# Side-chain swaps in a nanobody against the FAD assembly factor SdhE

A loop glutamate, set between two other acidic residues, marks this site on the FAD assembly factor SdhE. Around it lie several arginines, a helical serine, a tyrosine and a histidine. The binder was a nanobody (VHH) of 117 residues. All structures and binding effects described here were predicted from modelled interfaces, and none was measured.

Target sequence, which may cover only one domain: MTGLILSSAELDPRRRRILFRCWHRGIREMDLILGQFAEAEIAQMDEATLDELERIMSEEDQDLVKYITGASPVPAHLQTPLFERIAACRPDFSPVTLEGLGRSE

Starting nanobody: DVQLVESGGGVVQPGGSLRLSCVASGYTDDIELMGWYRQAPGKEREKVAHINKFGHTNYADSAKGRFTISRDESKNTVYLQMNSLRPEDTAAYYCRARDEYNYRKYWGQGTLVTVSS

In silico complex, binder last:
């Protein structure tokens, strides 16, 4: 009863699928970087931002790690404010925090 | 299940060109990334080039300016045009795909490229 309209805890199908894909990259660093970023922000993203996030998510994960760590220069198509924010993200690798992933850090 | 079949490898002289093809078959609707890796004898397999479903490409430094990756969505085929080939390009070239739904990664059997005079 309570919270049906105001809870907003239930994400629409597109956002739920994107969030799932962010957490399941197959490289621990990318899981944490994309997963924690999306968990904190996806409810507020407009469709253009979701489109940009999906473009970033279509890259090879080992390449994304190199761009984020500075081991490779960021290609022009990823030089966007959204990618800059993702690259600045500092995920929490603590086991306790990983289990409580409903919180932005 | 996805199968990848490479073709187009062969023997070519330095400075020559080859075009590799990789045809994807099976359940291909969810493929989001395709590309090429290569492995020379005694070396680790390394990236050559990738193209995603949005058409964005990425090249290893060794490939930039000489190789071009492209995709024909209607045929589930990705190509690698290799120009100005050098002996150090000699390797087995492997096609790779990643689907977006379950993040499975698929490899082809490889096609051999030999660059020698």
């Amino acid at each position: 009863m309570t919270g049906l309209i105001l809870s907003s805890a239930e994400l629409d199908p597109r956002r739920r699928r994107i969030l799932f894909r962010c957490w399941h990259r197959g490289i621990r660093e990318m899981d944490l970087i994309l997963g924690q970023f999306a968990e904190a922000e996806i409810a507020q993203m407009d469709e253009a931002t979701l489109d940009e996030l999906e473009r970033i998510m279509s890259e090879e994960d080992q390449d994304l790690v190199k761009y984020i760590t500075g081991a490779s220069p960021v290609p022009a198509h990823l030089q966007t404010p959204l990618f800059e924010r993702i690259a600045a993200c500092r995920p929490d690798f603590s086991p306790v925090t990983l289990e409580g992933l409903g919180r932005s850090e | 299940d996805v199968q990848l079949v490479e073709s187009g490898g062969g023997v070519v002289q330095p400075g020559g060109s080859l075009r590799l093809s990789c045809v994807a078959s099976g359940y291909t609707d969810d493929i989001e990334l395709m590309g090429w890796y290569r492995q020379a004898p005694g070396k680790e397999r390394e990236k050559v080039a990738h193209i995603n479903k949005f058409g964005h490409t990425n090249y290893a430094d060794s490939a930039k300016g000489r190789f071009t990756i492209s995709r024909d969505e209607s045929k589930n085929t990705v190509y690698l045009q290799m120009n100005s080939l050098r002996p150090e390009d000699t390797a087995a070239y492997y096609c790779r795909a990643r689907d977006e739904y379950n993040y499975r990664k698929y490899w082809g059997q490889g096609t051999l490229v030999t660059v020698s005079s």

Residues are numbered sequentially along each chain, without an antibody numbering scheme. Each round altered the parent sequence, meaning the best design up to that point, and was compared with it. Swaps always refer to the binder.

## Round 1: F54L

After F54L, the binder was predicted to hold the target more loosely than the parent sequence did. F54, in CDR2, had rested against target helix residues R55 and S58. The variant could not be placed reliably, so its contacts were unknown. Leucine is hydrophobic but lacks the flat face that an aromatic ring can lay along an arginine, which may explain the loss. The swap was dropped.

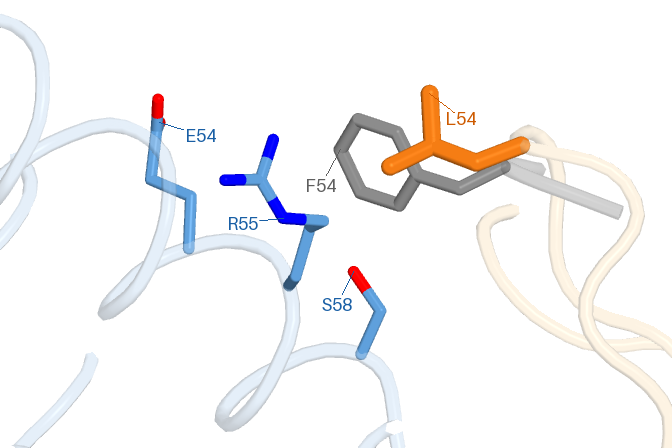
F54L overlaid on the parent pose near target E54, R55 and S58, with the old side chain gray, the new one orange and target residues blue. Dashes in these pictures mark polar contacts in a single prediction; the text counts only contacts that most of the models share.

## Round 2: F54E

With F54E introduced, predicted affinity fell. Glutamate might in principle have paired with target R55, but no dependable pose emerged. A charge was apparently a poor substitute for the ring's contact with target R55 and S58, and F54 stayed.

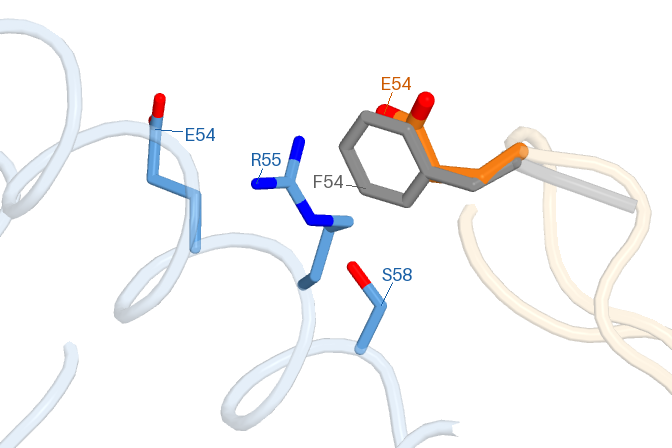
F54E overlaid on the parent pose, with target E54, R55 and S58.

## Round 3: N52E

For the N52E variant, the modelled interface bound far worse. N52, in CDR2, had sat against target S58, just ahead of the acidic run of E59, E60 and D61. The variant's position was uncertain, but a longer, negative side chain would plausibly be repelled there. It was discarded.

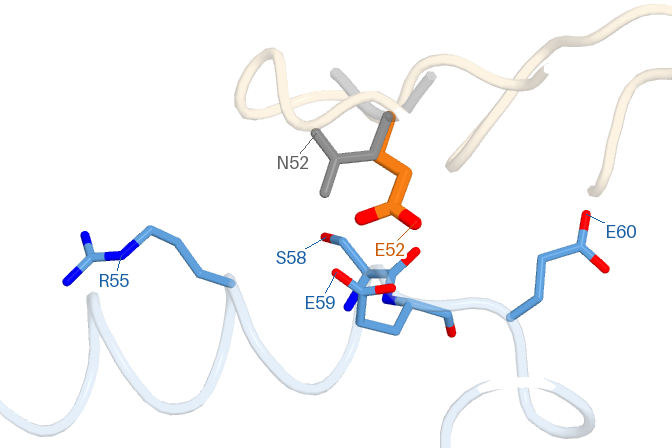
N52E beside target R55, S58, E59 and E60.

## Round 4: R98W and Y103D

Once R98W and Y103D were made, the predicted interaction was severely undermined. In CDR3, R98 had formed salt bridges with target E60 and D61 and hydrogen bonds to the backbone of target M57 and E59, despite lying near the like charge of target R25. Binder Y103 had leaned on R25 and hydrogen-bonded to it.

The pair removed both a positive charge and a well-placed ring, and left no trustworthy pose. Their separate effects could not be resolved, and neither was kept.

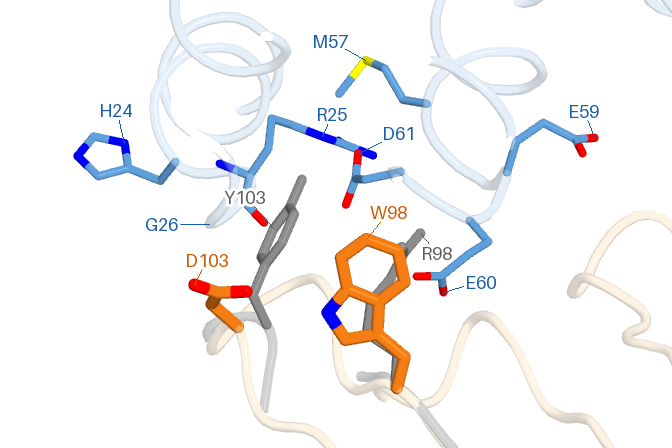
R98W and Y103D overlaid on the parent pose, with target H24, R25, G26, M57, E59, E60 and D61.

## Round 5: R98Y

As for R98Y alone, the binder was predicted to bind far worse, and its placement was unresolved. Tyrosine can donate a hydrogen bond, but it cannot match arginine's ability to engage carboxylates and backbone carbonyls together. That network in the target's acidic stretch probably outweighed any repulsion from target R25. R98 was retained.

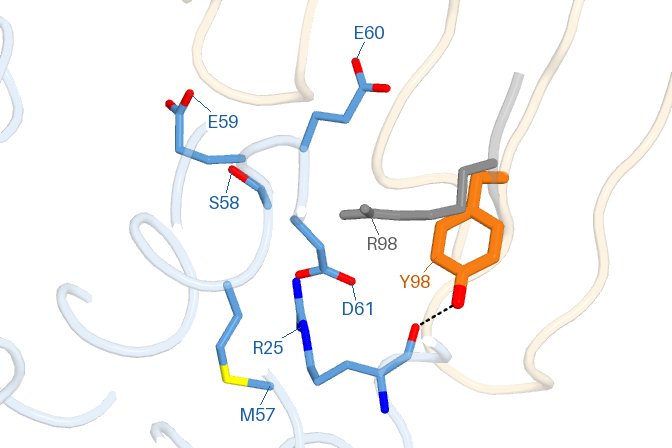
R98Y among target R25, M57, S58, E59, E60 and D61.

## Round 6: H50R and F54D

After H50R and F54D, the computed hold on the target was much looser. H50, in CDR2, had lain against target E60. Arginine seemed a reasonable partner for that acid, but no settled pose was found. Losing the F54 ring could have accounted for some or all of the decline, so H50R could not be judged separately. Both were dropped.

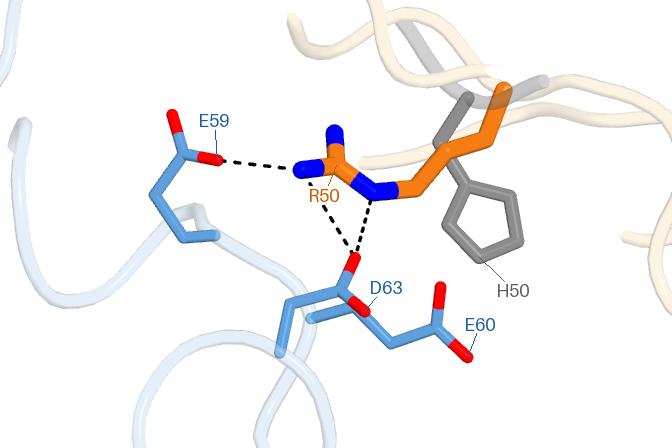
H50R near target E59, E60 and D63.

## Round 7: E32L

With E32L introduced, expected affinity declined. E32, in CDR1, had made a salt bridge with R21 on a target helix, which leucine cannot do. Without a reliable pose, it was unclear whether the missing charge or the branched, hydrophobic replacement was responsible. The starting design remained the parent sequence.

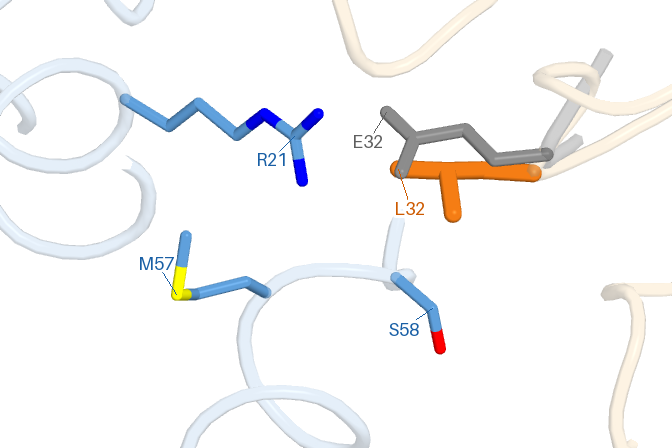
E32L with target R21, M57 and S58.

## Round 8: E32D and H56Y

For the variant with E32D and H56Y, the interface was predicted to bind better. The shorter D32 gave up the bridge to target R21 and only grazed target M57 and S58, while binder E100, in CDR3, took up a salt bridge with R21. In CDR2, Y56 lay against target H77 as histidine had, perhaps offering it a broader ring. Binder R98 lost its bridge to target E60.

Neither swap could be credited alone, and both entered the parent sequence.

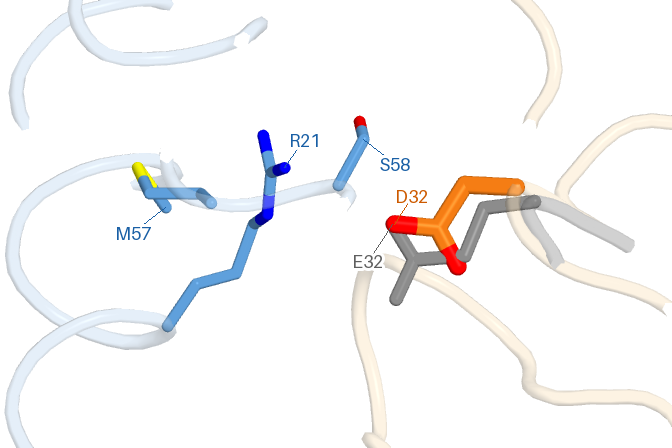
E32D with target R21, M57 and S58.

## Round 9: N58S

Once N58S was made, the modelled interaction was strengthened. This CDR2 residue exchanged a hydrogen bond to target Y67 for one to target D63, which had also paired with framework residue K47 in the starting binder. A short hydroxyl side chain suits a carboxylate, and the charged partner may have provided the better bond. The swap was carried forward.

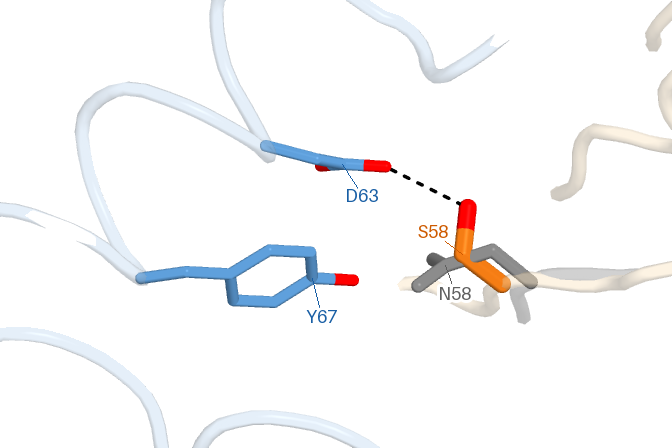
N58S with target D63 and Y67.

## Round 10: N52D and S58E

As for N52D with S58E, predicted binding ended up far worse. Binder N52 had by then been hydrogen-bonding to target E59. D52 kept contact with target S58 and hydrogen-bonded to it, but the bond to E59 was gone. Binder E58 lost the serine's bond to target D63, and both new carboxylates sat close to E59, making repulsion the likely cause.

Elsewhere, binder Y56, R96 and E100 gained contacts with target R55, E60 and R21, respectively. Binder H50 and Y101 came away from target E60 and R21, and binder Y103 lost a hydrogen bond to target D61. Neither swap was adopted.

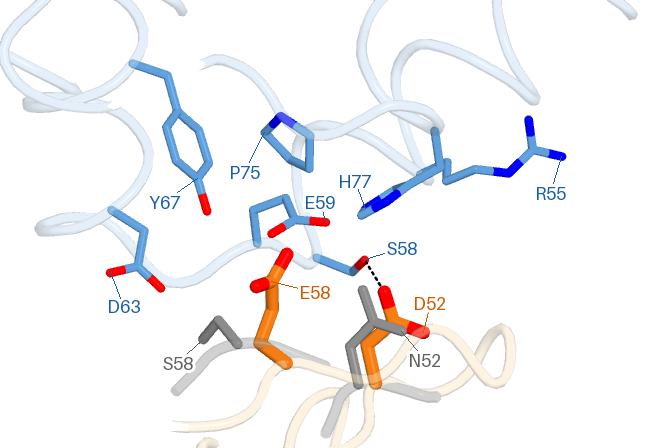
S58E and N52D with target R55, S58, E59, D63, Y67, P75 and H77.

## Round 11: L33E and R98F

After L33E and R98F, the binder was expected to grip the target far more loosely, and it could not be positioned with certainty. L33, in CDR1, had touched target E60, so glutamate risked setting one acid against another. Phenylalanine could reproduce neither R98's salt bridge with target D61 nor its bonds to the backbone of target M57, S58 and E59. Replacing R98 had already been costly alone, leaving the share of L33E unknown. Both were rejected.

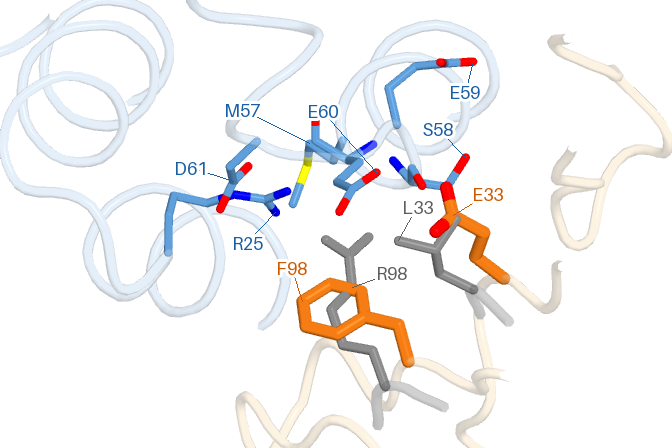
R98F and L33E with target R25, M57, S58, E59, E60 and D61.

## Round 12: D32P

With D32P introduced, computed affinity rose. Aspartate had only brushed target M57 and S58, and proline made no consistent contact at all. In CDR3, however, R96 gained a salt bridge with target E60, and Y103 settled against target R21 with a hydrogen bond. Binder R98 lost its bond to the backbone of target S58, E100 its salt bridge with R21, and Y101 its contact with R21.

The benefit was therefore probably indirect, perhaps from proline restricting the shape of CDR1. An acid was evidently dispensable here, so charge loss alone seemed unlikely to explain E32L. P32 joined the parent sequence.

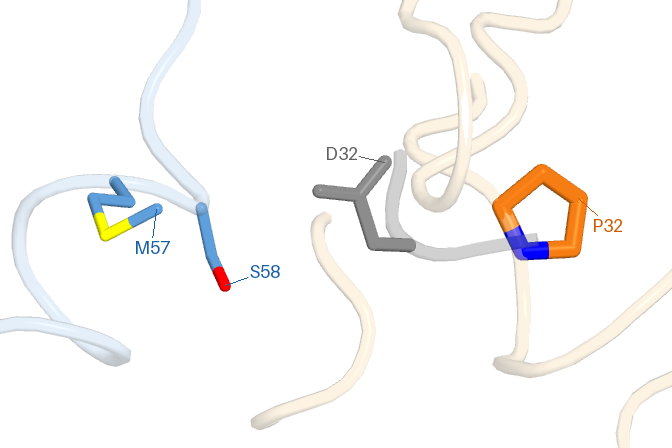
D32P near target M57 and S58.

## Round 13: F54Y

For the F54Y variant, predicted binding was essentially no different. Tyrosine covered target R55 and S58 as phenylalanine had, suggesting that the ring supplied the useful contact and the hydroxyl added little. The parent sequence kept F54.

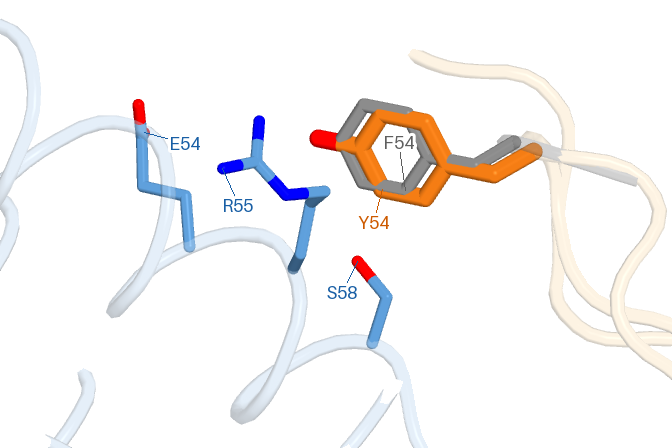
F54Y with target E54, R55 and S58.

## Round 14: Y101D

Once Y101D was made, the modelled interaction was preserved at about the parent's level. Y101, in CDR3, had rested against R17 on a target helix, whereas aspartate only skimmed target R21. Either that ring contributed little, or a negative charge near these arginines offset its loss. The swap was not carried forward.

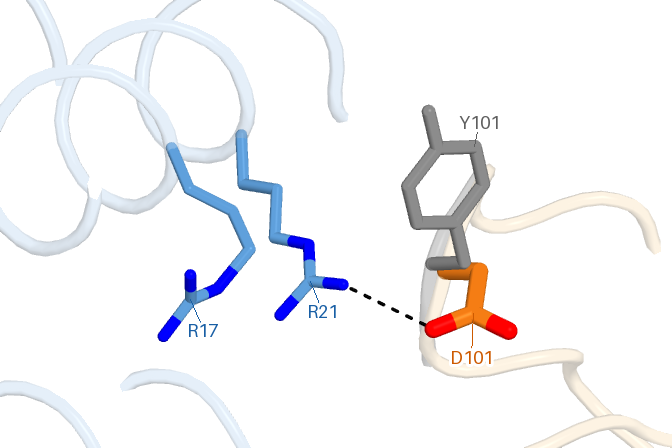
Y101D near target R17 and R21.

## Round 15: F54L

As for F54L, now made in the updated parent sequence, the binder was predicted to bind far worse. Leucine still reached target R55 but no longer met target S58, and binder Y103 lost its hydrogen bond to target R21. A flat ring apparently spanned the two helix residues in a way that a branched chain could not. F54 stayed.

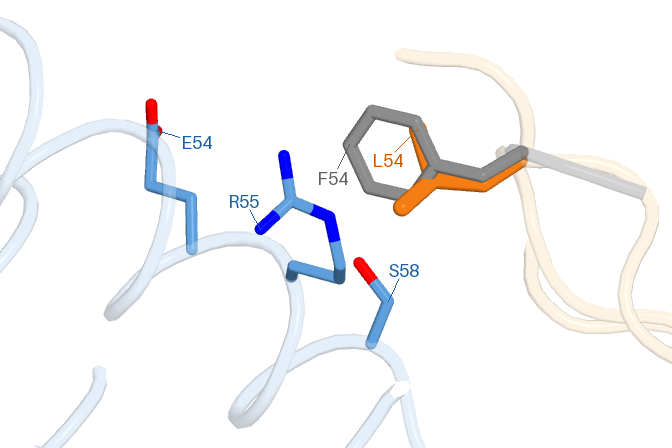
F54L with target E54, R55 and S58.

## Round 16: Y103V

After Y103V, the predicted hold on the target was much weaker. Y103 had lain against both target R21 and R25 and hydrogen-bonded to each. The variant gave no credible pose, but valine's short reach and lack of a ring or hydroxyl probably left both arginines without this partner. The swap was discarded.

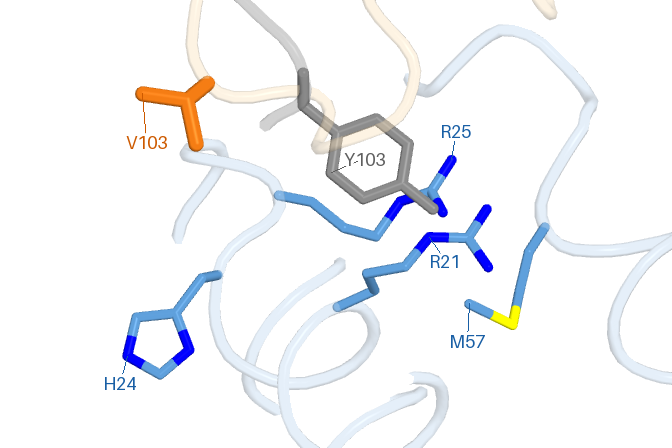
Y103V overlaid on the parent pose, with target R21, H24, R25 and M57.

## The resulting design

The best design was that of round 12, which differed from the start by E32P, H56Y and N58S. It was predicted to bind far better than the starting nanobody, and its interface was modelled with confidence.

Final nanobody: DVQLVESGGGVVQPGGSLRLSCVASGYTDDIPLMGWYRQAPGKEREKVAHINKFGYTSYADSAKGRFTISRDESKNTVYLQMNSLRPEDTAAYYCRARDEYNYRKYWGQGTLVTVSS

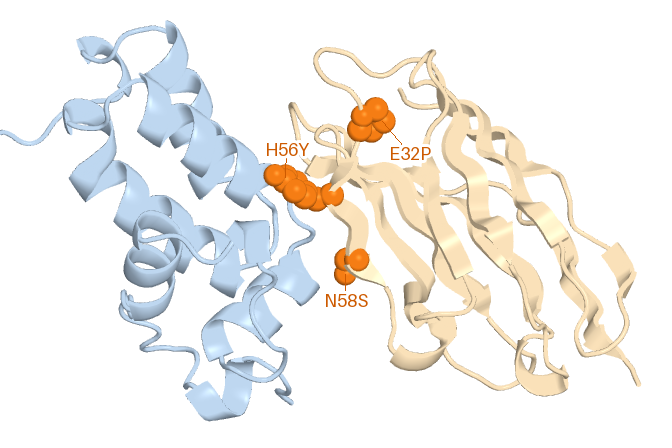
The final complex, with the target pale blue, the binder pale orange and side chains that differ from the start as orange spheres.

## What the predictions favored against SdhE

The target's acidic stretch called for positive charges and hydrogen-bond donors. Binder R98 appeared central, pairing with target D61 and bonding to the backbone of M57 and E59. Binder N52 bonded to target E59, and serine at binder position 58 was favored for target D63. In the final model, binder R96, L33 and H50 met target E60 and binder K47 paired with D63, although none of these binder residues was varied alone.

The target's arginines favored aromatic rings at two places: phenylalanine or tyrosine at binder position 54, across target R55 and S58, and tyrosine at binder position 103, against target R21 and R25. Proline was the preferred residue at binder position 32, despite making no steady contact. Binder Y56 suited target H77 but was never tested separately, and binder position 101 accepted either tyrosine or aspartate.

The predictions argued against replacing binder R98 with an aromatic residue, or trading the rings at positions 54 and 103 for aliphatic or acidic side chains. They also disfavored leucine at position 32 and added acids facing target E59 and E60, most clearly at binder position 52.